Changing a nanobody against an HTH cro/C1-type protein

The target is an HTH cro/C1-type domain-containing protein from Pseudomonadota.

Target sequence: MARRTVFTRQADGAVLRRIVRADGTVERKQHIPAKQWEIAAARAGTGLSQERFARLLGVSKRTLQEWEQGRKRPSGAARVLLKIAARQPEVLLKYAA

Starting nanobody, numbered sequentially along the chain: QVQLVESGGGSVQAGGSLRLSCAASGSISSLRTVGWFRQAPGKEREGVAALNTRTDILYYANSVKGRFTVSLDNAKNTVYLQMNSLKPEDTALYYCAAVRYIIGNWYPGPGFKYWGQGTQVTVSA

Predicted starting complex, target first:
């Protein structure tokens, strides 16, 4: 086992992502702002790829990637769908088929 | 259909250690994400630690990093929470929880579906 990924939630809702080697050495750190984390976490809760999740939301894969990286903000309708994905992903998955 | 049973709670003095266990009635690997939550009297329930049963992805709340370790024993169908350097503020009812979905490279905190009954941890000053 060479590496593991460890997420730690910060007090402000942001997330610190660390790549940790077996000897405990932190190889990489990435600070993920709270809003960026929320979008990626919402998709992760559904288990869908960026492509499939983007299709479900009615946006391009590129648009979703830009949201997850913090370069653009979701529209009003997409924000509602993201809230549903975050709270009740099973409800949203019924419409993904 | 899936039942989660916690054990290992109890009373300890500050600075002590406890190990909580969460045994699953079905295959733990089918649960994909298993985590620990806690609720102290008068406070909202909070996520403490979690793991993906298929990858080496772990999650910890800021308040417990460096002190708590979550781990999986597939052979025993059990997830553990090793709690070291316990403080009175760790006093809470601790719950094991799980979902069946694949969570990608990230651990989200959205609605866990399966919950245990909880095990009490009490830490005296």
């Amino acid at each position: 086992m060479a590496r593991r990924t460890v997420f730690t939630r910060q007090a402000d809702g942001a997330v610190l992502r660390r790549i940790v080697r077996a000897d405990g050495t932190v190889e990489r750190k990435q600070h993920i702002p709270a809003k960026q984390w929320e979008i990626a976490a919402a998709r992760a809760g559904t288990g869908l790829s960026q492509e499939r999740f983007a299709r479900l939301l009615g946006v391009s894969k590129r648009t979703l990637q830009e949201w997850e990286q913090g370069r653009k903000r979701p529209s009003g309708a997409a924000r509602v769908l993201l809230k549903i994905a975050a709270r009740q992903p099973e409800v949203l998955l019924k419409y993904a088929a | 259909q899936v039942q989660l049973v916690e054990s290992g709670g109890g009373s300890v003095q500050a600075g002590g250690s406890l190990r909580l266990s969460c045994a699953a009635s079905g295959s733990i690997s089918s649960l994909r994400t298993v985590g620990w939550f806690r609720q102290a009297p008068g406070k909202e329930r909070e996520g403490v630690a979690a793991l993906n049963t298929r990858t080496d992805i772990l999650y910890y709340a800021n308040s417990v990093k460096g002190r708590f370790t979550v781990s999986l024993d597939n052979a025993k169908n059990t997830v553990y929470l090793q709690m070291n350097s316990l403080k009175p503020e760790d006093t809470a009812l601790y719950y094991c929880a799980a979902v069946r979905y694949i969570i990608g490279n990230w651990y989200p905190g959205p609605g866990f579906k399966y919950w245990g009954q909880g095990t009490q941890v009490t830490v005296s000053a």

All structures and effects on binding described here come from computation, not from experiment.

1. The predicted interaction made by the L58R and Y107Q variant loses much of its strength against the starting design, our first reference. In the reference, L58 in CDR2 lies against target R4 and V6 and forms backbone hydrogen bonds with T5 and F7, while Y107 in CDR3 has no consistent contact. The variant cannot be placed reliably. Charge repulsion from target R4 is one possible cause, but either change could be responsible.

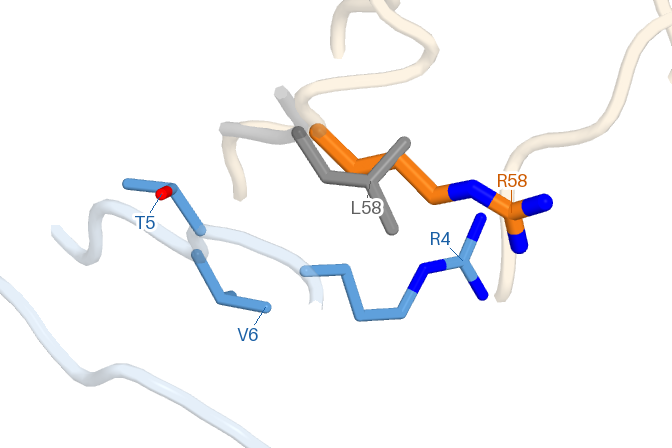
L58R overlaid on the reference pose, with the old side chain in gray, the new one in orange and target R4, T5 and V6 in blue. Here and below, any dashes link polar atoms that lie close in one sampled model; the text goes by what most predictions agree on, which may be fewer bonds.

2. The variant with Y59F and G111Y shows essentially no change in predicted affinity. F59 keeps the contact with target F7 and adds W37, suggesting that the hydroxyl is dispensable. Y111 rests against target A86 and R87, where glycine only grazes R87, but binder Y101 loses its hold on target P89 and E90. The gains and losses may cancel, and neither change is kept.

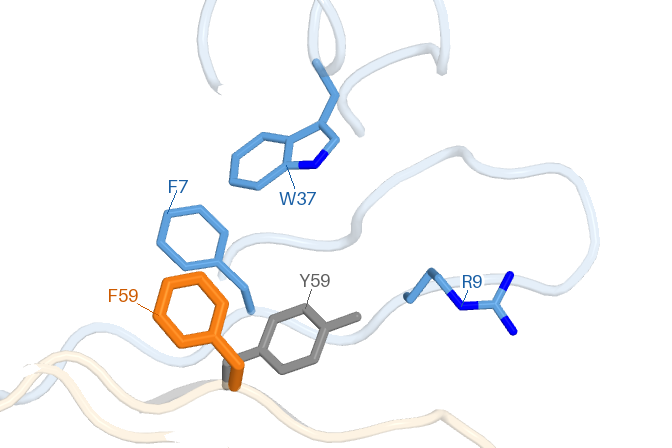
Y59F with target F7, R9 and W37.

3. The predicted consequence of D56V with I102G is weakened binding. Binder D56 normally leans on target R4 and pairs its backbone with T5, while binder I102 skims target A44 and G47. The variant has no dependable pose, so the cost of removing a negative charge near R4 is only a guess.

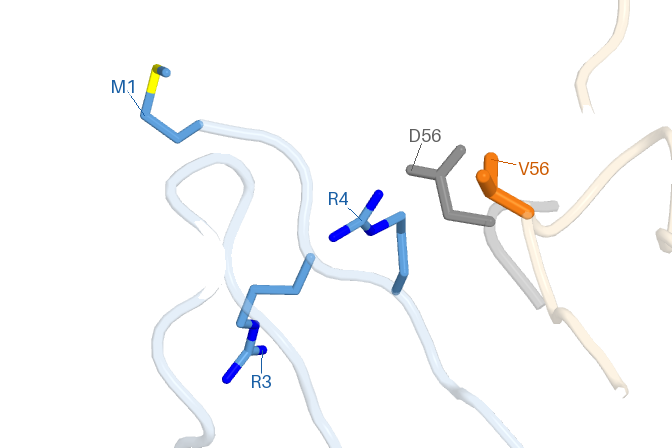
D56V near target M1, R3 and R4.

4. When introduced into this binder, D56G and P108M severely impair modelled binding. Binder P108 has no regular target partner to lose, and the variant's position is uncertain. Glycine at 56 may loosen the backbone that pairs with target T5, although replacing the proline could also disturb CDR3.

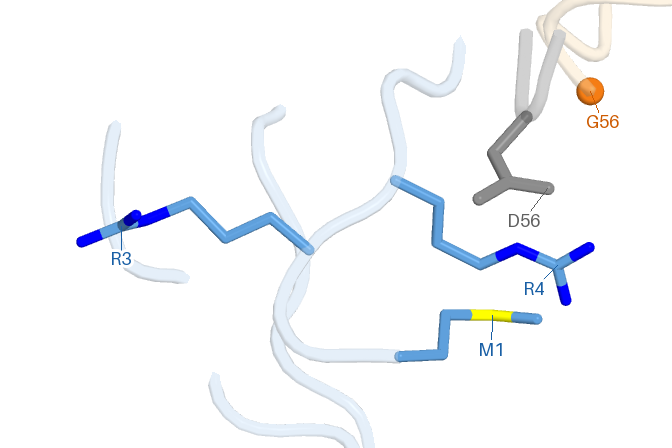
D56G overlaid on the reference pose, near target M1, R3 and R4.

5. Introduced into the reference, I102V and G111D produce no net change in computed binding. V102 settles against target A44, but D111 only brushes target R87 despite their opposite charges. Binder Y101 also loses its hydrogen bond to target E90. The starting design remains the reference.

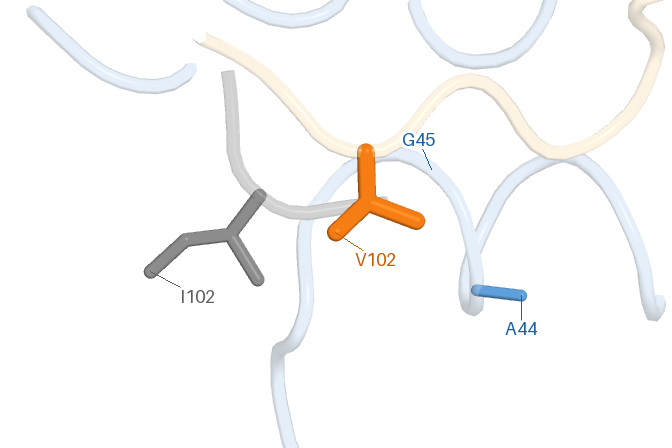
I102V beside target A44 and G45, with the old binder overlaid on the new pose.

6. P108L is predicted to be beneficial for binding relative to the reference. Leucine makes just a glancing contact with target R87, where proline has no steady one, so the contacts do little to explain the gain. Releasing proline's backbone constraint may let CDR3 sit more comfortably. This variant becomes the reference.

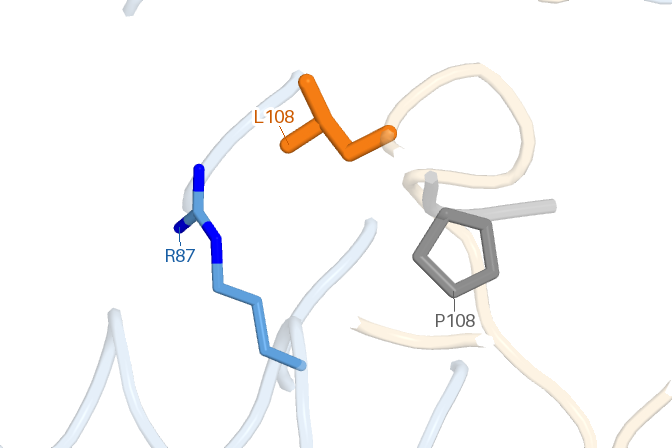
P108L near target R87, with the old binder overlaid on the new pose.

7. The modelled interaction made by the Y107W and G111I variant is far weaker than that of the reference. There, binder Y107 now lies against target R9, and binder G111 grazes target R87. Two larger side chains may crowd the loop, but without a reliable pose neither can be singled out.

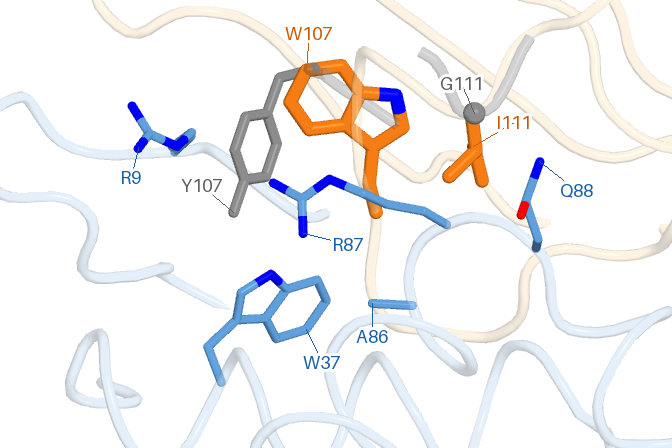
Y107W and G111I overlaid on the reference pose, with target R9, W37 and A86 to Q88.

8. The variant with Y59Q and Y101N shows a large loss in predicted affinity. It gives up two aromatic rings: Y59 against target F7, and Y101 against target P89 and E90, with a hydrogen bond to the latter. No convincing pose emerges, plausibly because the smaller polar amides cannot cover the same surfaces.

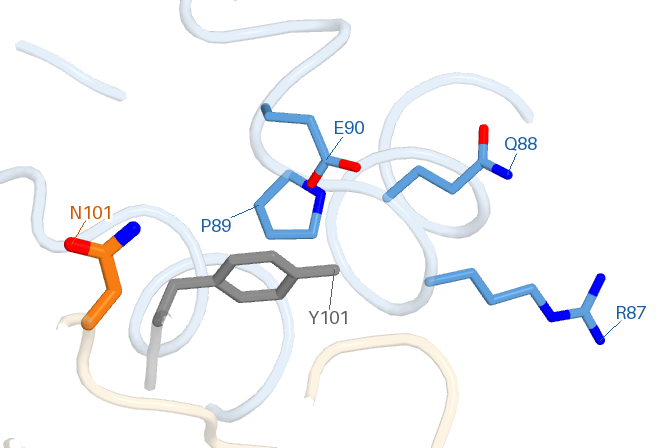
Y101N with target R87, Q88, P89 and E90.

9. The predicted consequence of Y101R with G104L is strengthened binding. R101 trades tyrosine's contacts with target P89 and E90 for a hydrogen bond to the backbone of G45. Where G104 hardly reaches the target helix, L104 nestles against its W37, A40, A41 and A44, adding a backbone hydrogen bond to W37. Small alanines plausibly leave a nonpolar hollow for leucine to fill. Binder Y107 also gains a hydrogen bond to target R9. Both changes enter the reference, with their separate contributions unresolved.

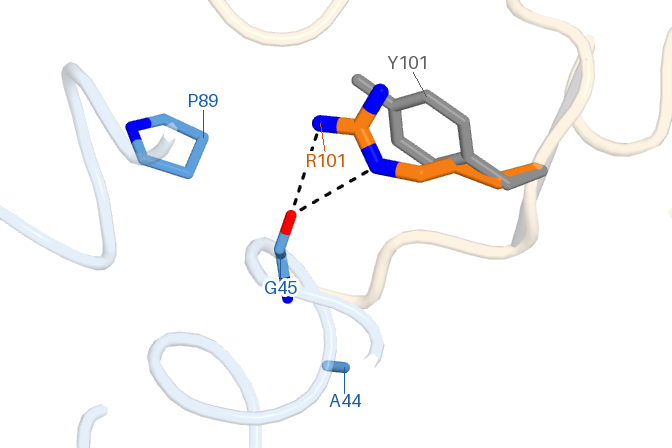
Y101R near target A44, G45 and P89, with the old binder overlaid on the new pose.

10. When introduced into this binder, I57V and Y59R sharply impair predicted binding. In the reference, I57 contacts target T5 and F7, and Y59 contacts target F7 and W37. The variant finds no trustworthy placement. Trimming one side chain and charging the other may leave this aromatic patch poorly covered.

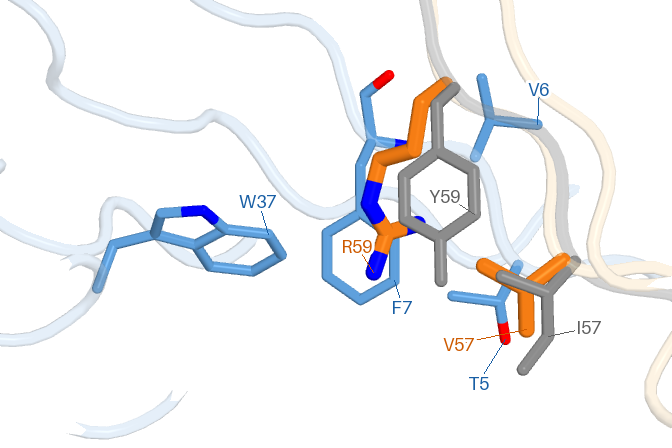
I57V and Y59R overlaid on the reference pose, with target T5, V6, F7 and W37.

11. Introduced into the reference, D56Q and Y59M leave computed binding about level and are not kept. Q56 preserves the contacts with target R4 and T5 and adds A2, so a negative charge seems unnecessary here. The nonpolar M59 still meets target F7, though not W37. Binder Y107 switches its hydrogen bond from target R9 to W37, binder L104 loses its own to W37, and binder L58 leaves target R4.

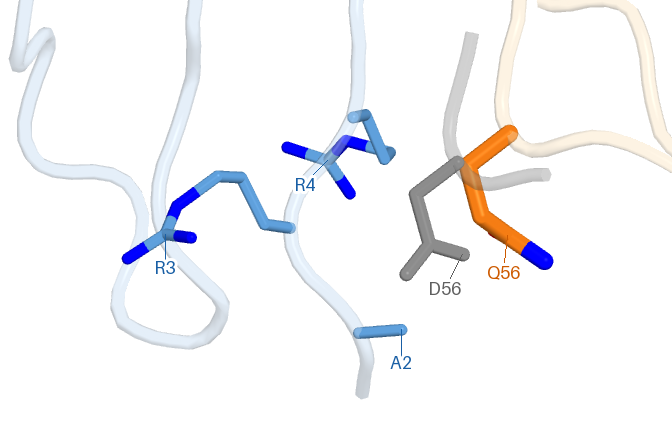
D56Q beside target A2, R3 and R4.

12. L58F with Y107H is expected to be neutral for binding, and the reference stands. F58 loses contact with target V6 but retains R4 and the backbone bonds to T5 and F7. H107 still lies against target R9 and hydrogen bonds to it, although the smaller ring no longer reaches W37.

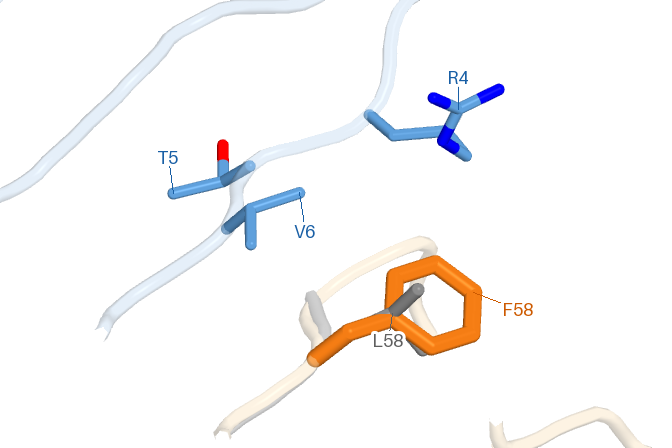
L58F with target R4, T5 and V6.

13. The interaction made by the L58N and N105M variant keeps the predicted strength of the reference. N58 lets go of target V6 while maintaining the backbone pairing. M105 exchanges a hydrogen bond to the backbone of target A86 for contacts with W37, E38, A41 and A86, and binder Y107 loses its hydrogen bond to target R9. The broader contact brings no net benefit, and neither change is kept.

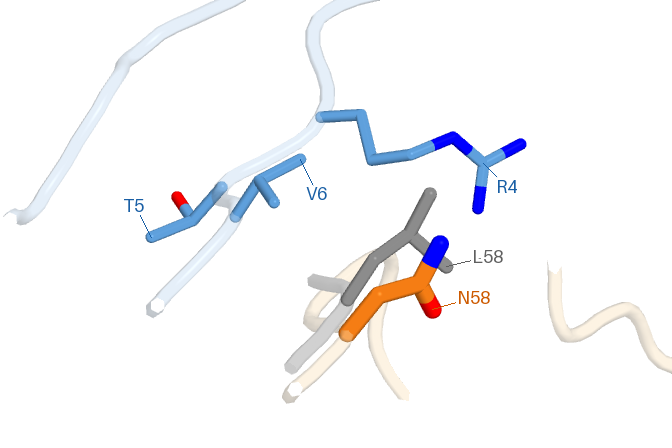
L58N with target R4, T5 and V6.

14. The variant with S29L and R101Y shows a loss in predicted affinity. Position 29 in CDR1 has no consistent target contact with either side chain. The restored Y101 lacks arginine's bond to target G45 and only skims P89, while binder Y59 loses target W37. This suggests that R101 is useful, though an indirect effect of S29L remains possible.

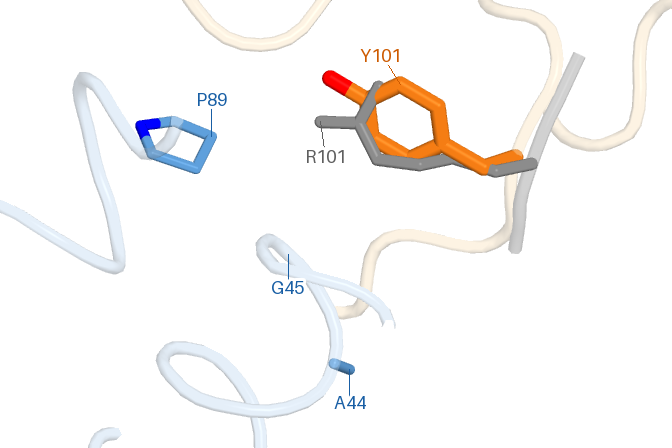
R101Y near target A44, G45 and P89.

15. The predicted consequence of L58F with G111L is stronger binding, and both changes join the reference. F58 again keeps target R4 and the backbone bonds while losing V6. L111 now rests on target R87, perhaps along the nonpolar part of its side chain, where glycine has no lasting contact. Since L58F appears in neutral variant 12, G111L is the likelier contributor, though it is not tested alone.

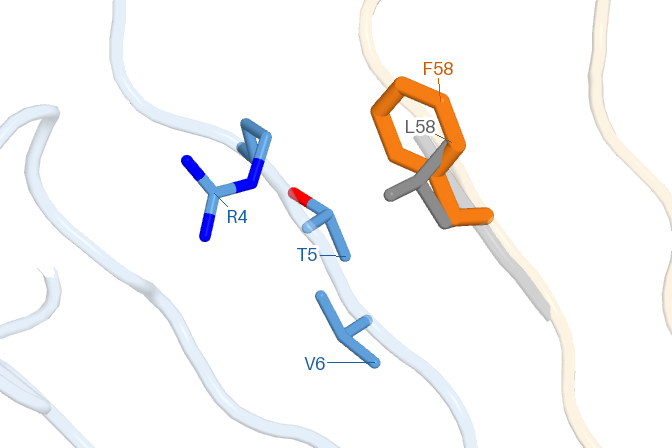
L58F beside target R4, T5 and V6.

16. When introduced into this binder, Y107Q impairs modelled binding. Glutamine stays against target R9 and even adds a hydrogen bond to it. Meanwhile, binder L111 shifts from target R87 to P89, and binder N105 picks up target A41. A ring of suitable size may support R9 and position the loop better than a flexible amide does.

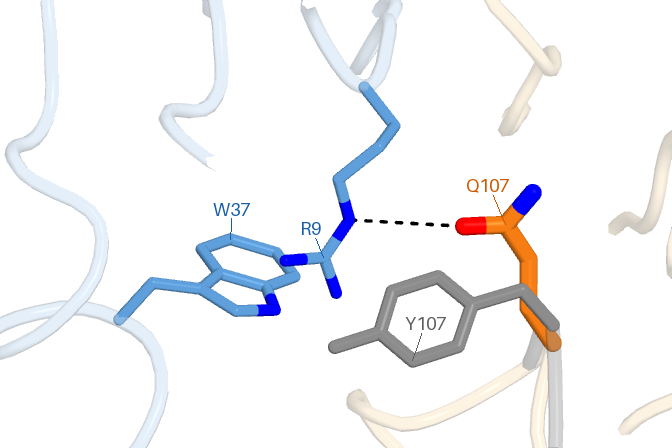
Y107Q with target R9 and W37.

17. Introduced into the reference, I102F produces no net change in predicted binding and is not kept. The ring turns a faint contact with target A44 into a firmer one, and binder N105 gains target A41. Binder Y59 loses target W37, however, which may offset those additions.

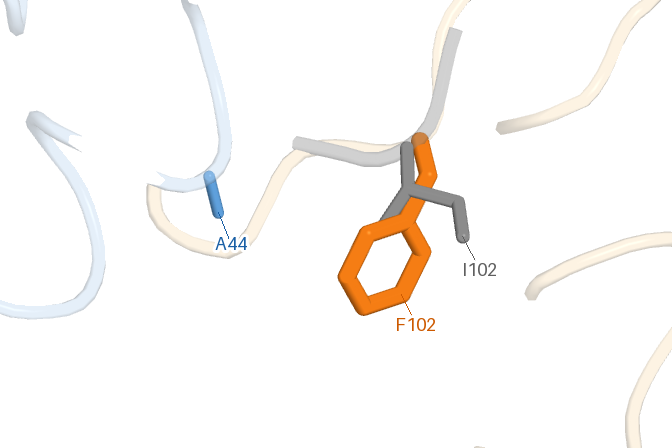
I102F beside target A44.

18. F58A is expected to be neutral for binding relative to the reference. Even alanine retains the contact with target R4 and the bonds to T5 and F7, suggesting that this position works mainly through its backbone. Nearby, binder D56 swaps its packing against target R4 and its bond to T5 for a salt bridge and a backbone hydrogen bond with R4, and binder I57 gains target T5. The reference keeps F58.

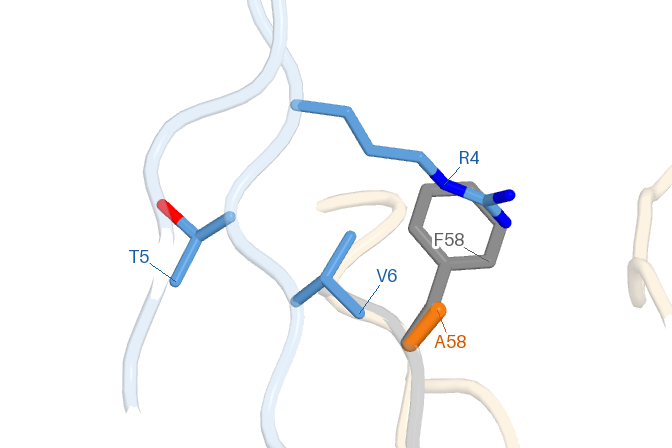
F58A with target R4, T5 and V6.

19. The predicted interaction made by the Y59H and L104R variant loses a great deal of strength. In the reference, Y59 covers target F7 and W37, while L104 covers target W37, A40, A41 and A44. More polar side chains probably suit these surfaces poorly, but the variant has no reliable pose and the two effects cannot be separated.

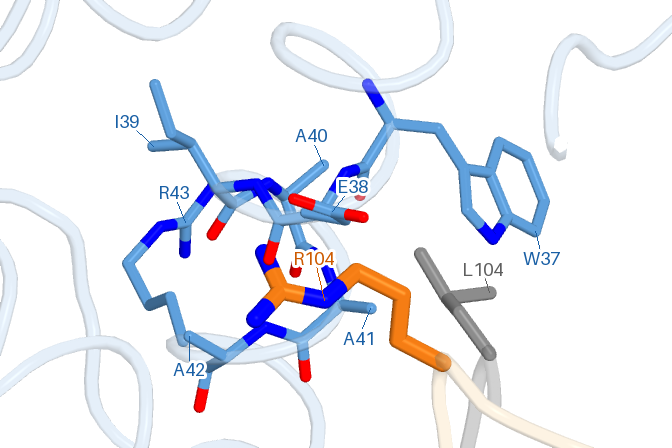
L104R overlaid on the reference pose, along target residues W37 to R43.

The best design is variant 15, which carries L58F, Y101R, G104L, P108L and G111L. It is predicted to bind far better than the starting nanobody, and its interface is modelled with confidence.

Final sequence: QVQLVESGGGSVQAGGSLRLSCAASGSISSLRTVGWFRQAPGKEREGVAALNTRTDIFYYANSVKGRFTVSLDNAKNTVYLQMNSLKPEDTALYYCAAVRRIILNWYLGPLFKYWGQGTQVTVSA

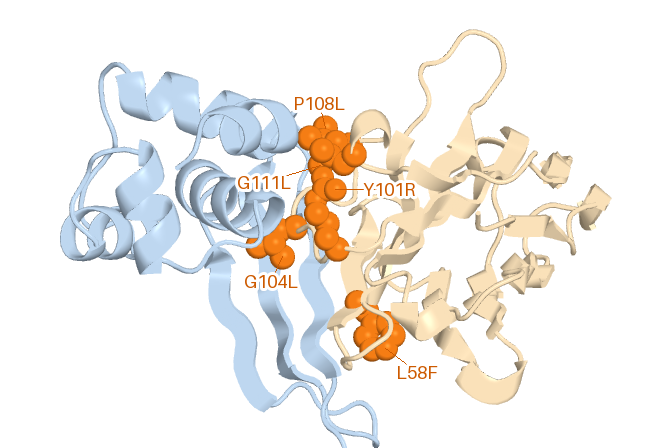
The final complex, with the target in pale blue, the binder in pale orange and the side chains that differ from the start as orange spheres.

The predictions favor a binder that pairs its backbone with the target strand at T5, F7 and R9, using binder positions 56, 58, 60 and 62. Side chains have some freedom here: aspartate or glutamine serves at 56, and leucine, phenylalanine, asparagine or alanine at 58. Target F7 is covered by binder I57 and by a large, mostly nonpolar residue at 59, whether tyrosine, phenylalanine or methionine.

In CDR3, the favored combination is leucine at 104 against target W37 and the nearby alanines, arginine at 101 reaching the backbone of target G45, tyrosine or perhaps histidine at 107 against target R9, and leucine at 111 against target R87. Leucine at 108 also helps, apparently indirectly, whereas extra bulk at 102 adds nothing clear.

The clearest change to avoid is Y107Q, which lowers predicted binding on its own. Other warnings come from paired changes and are less certain: valine or glycine at binder position 56, arginine at 58 or 104, glutamine, arginine or histidine at 59, and Y107W together with G111I. Overall, the predictions favor keeping the strand pairing intact and meeting the target's aromatic and alanine-rich surfaces with nonpolar side chains.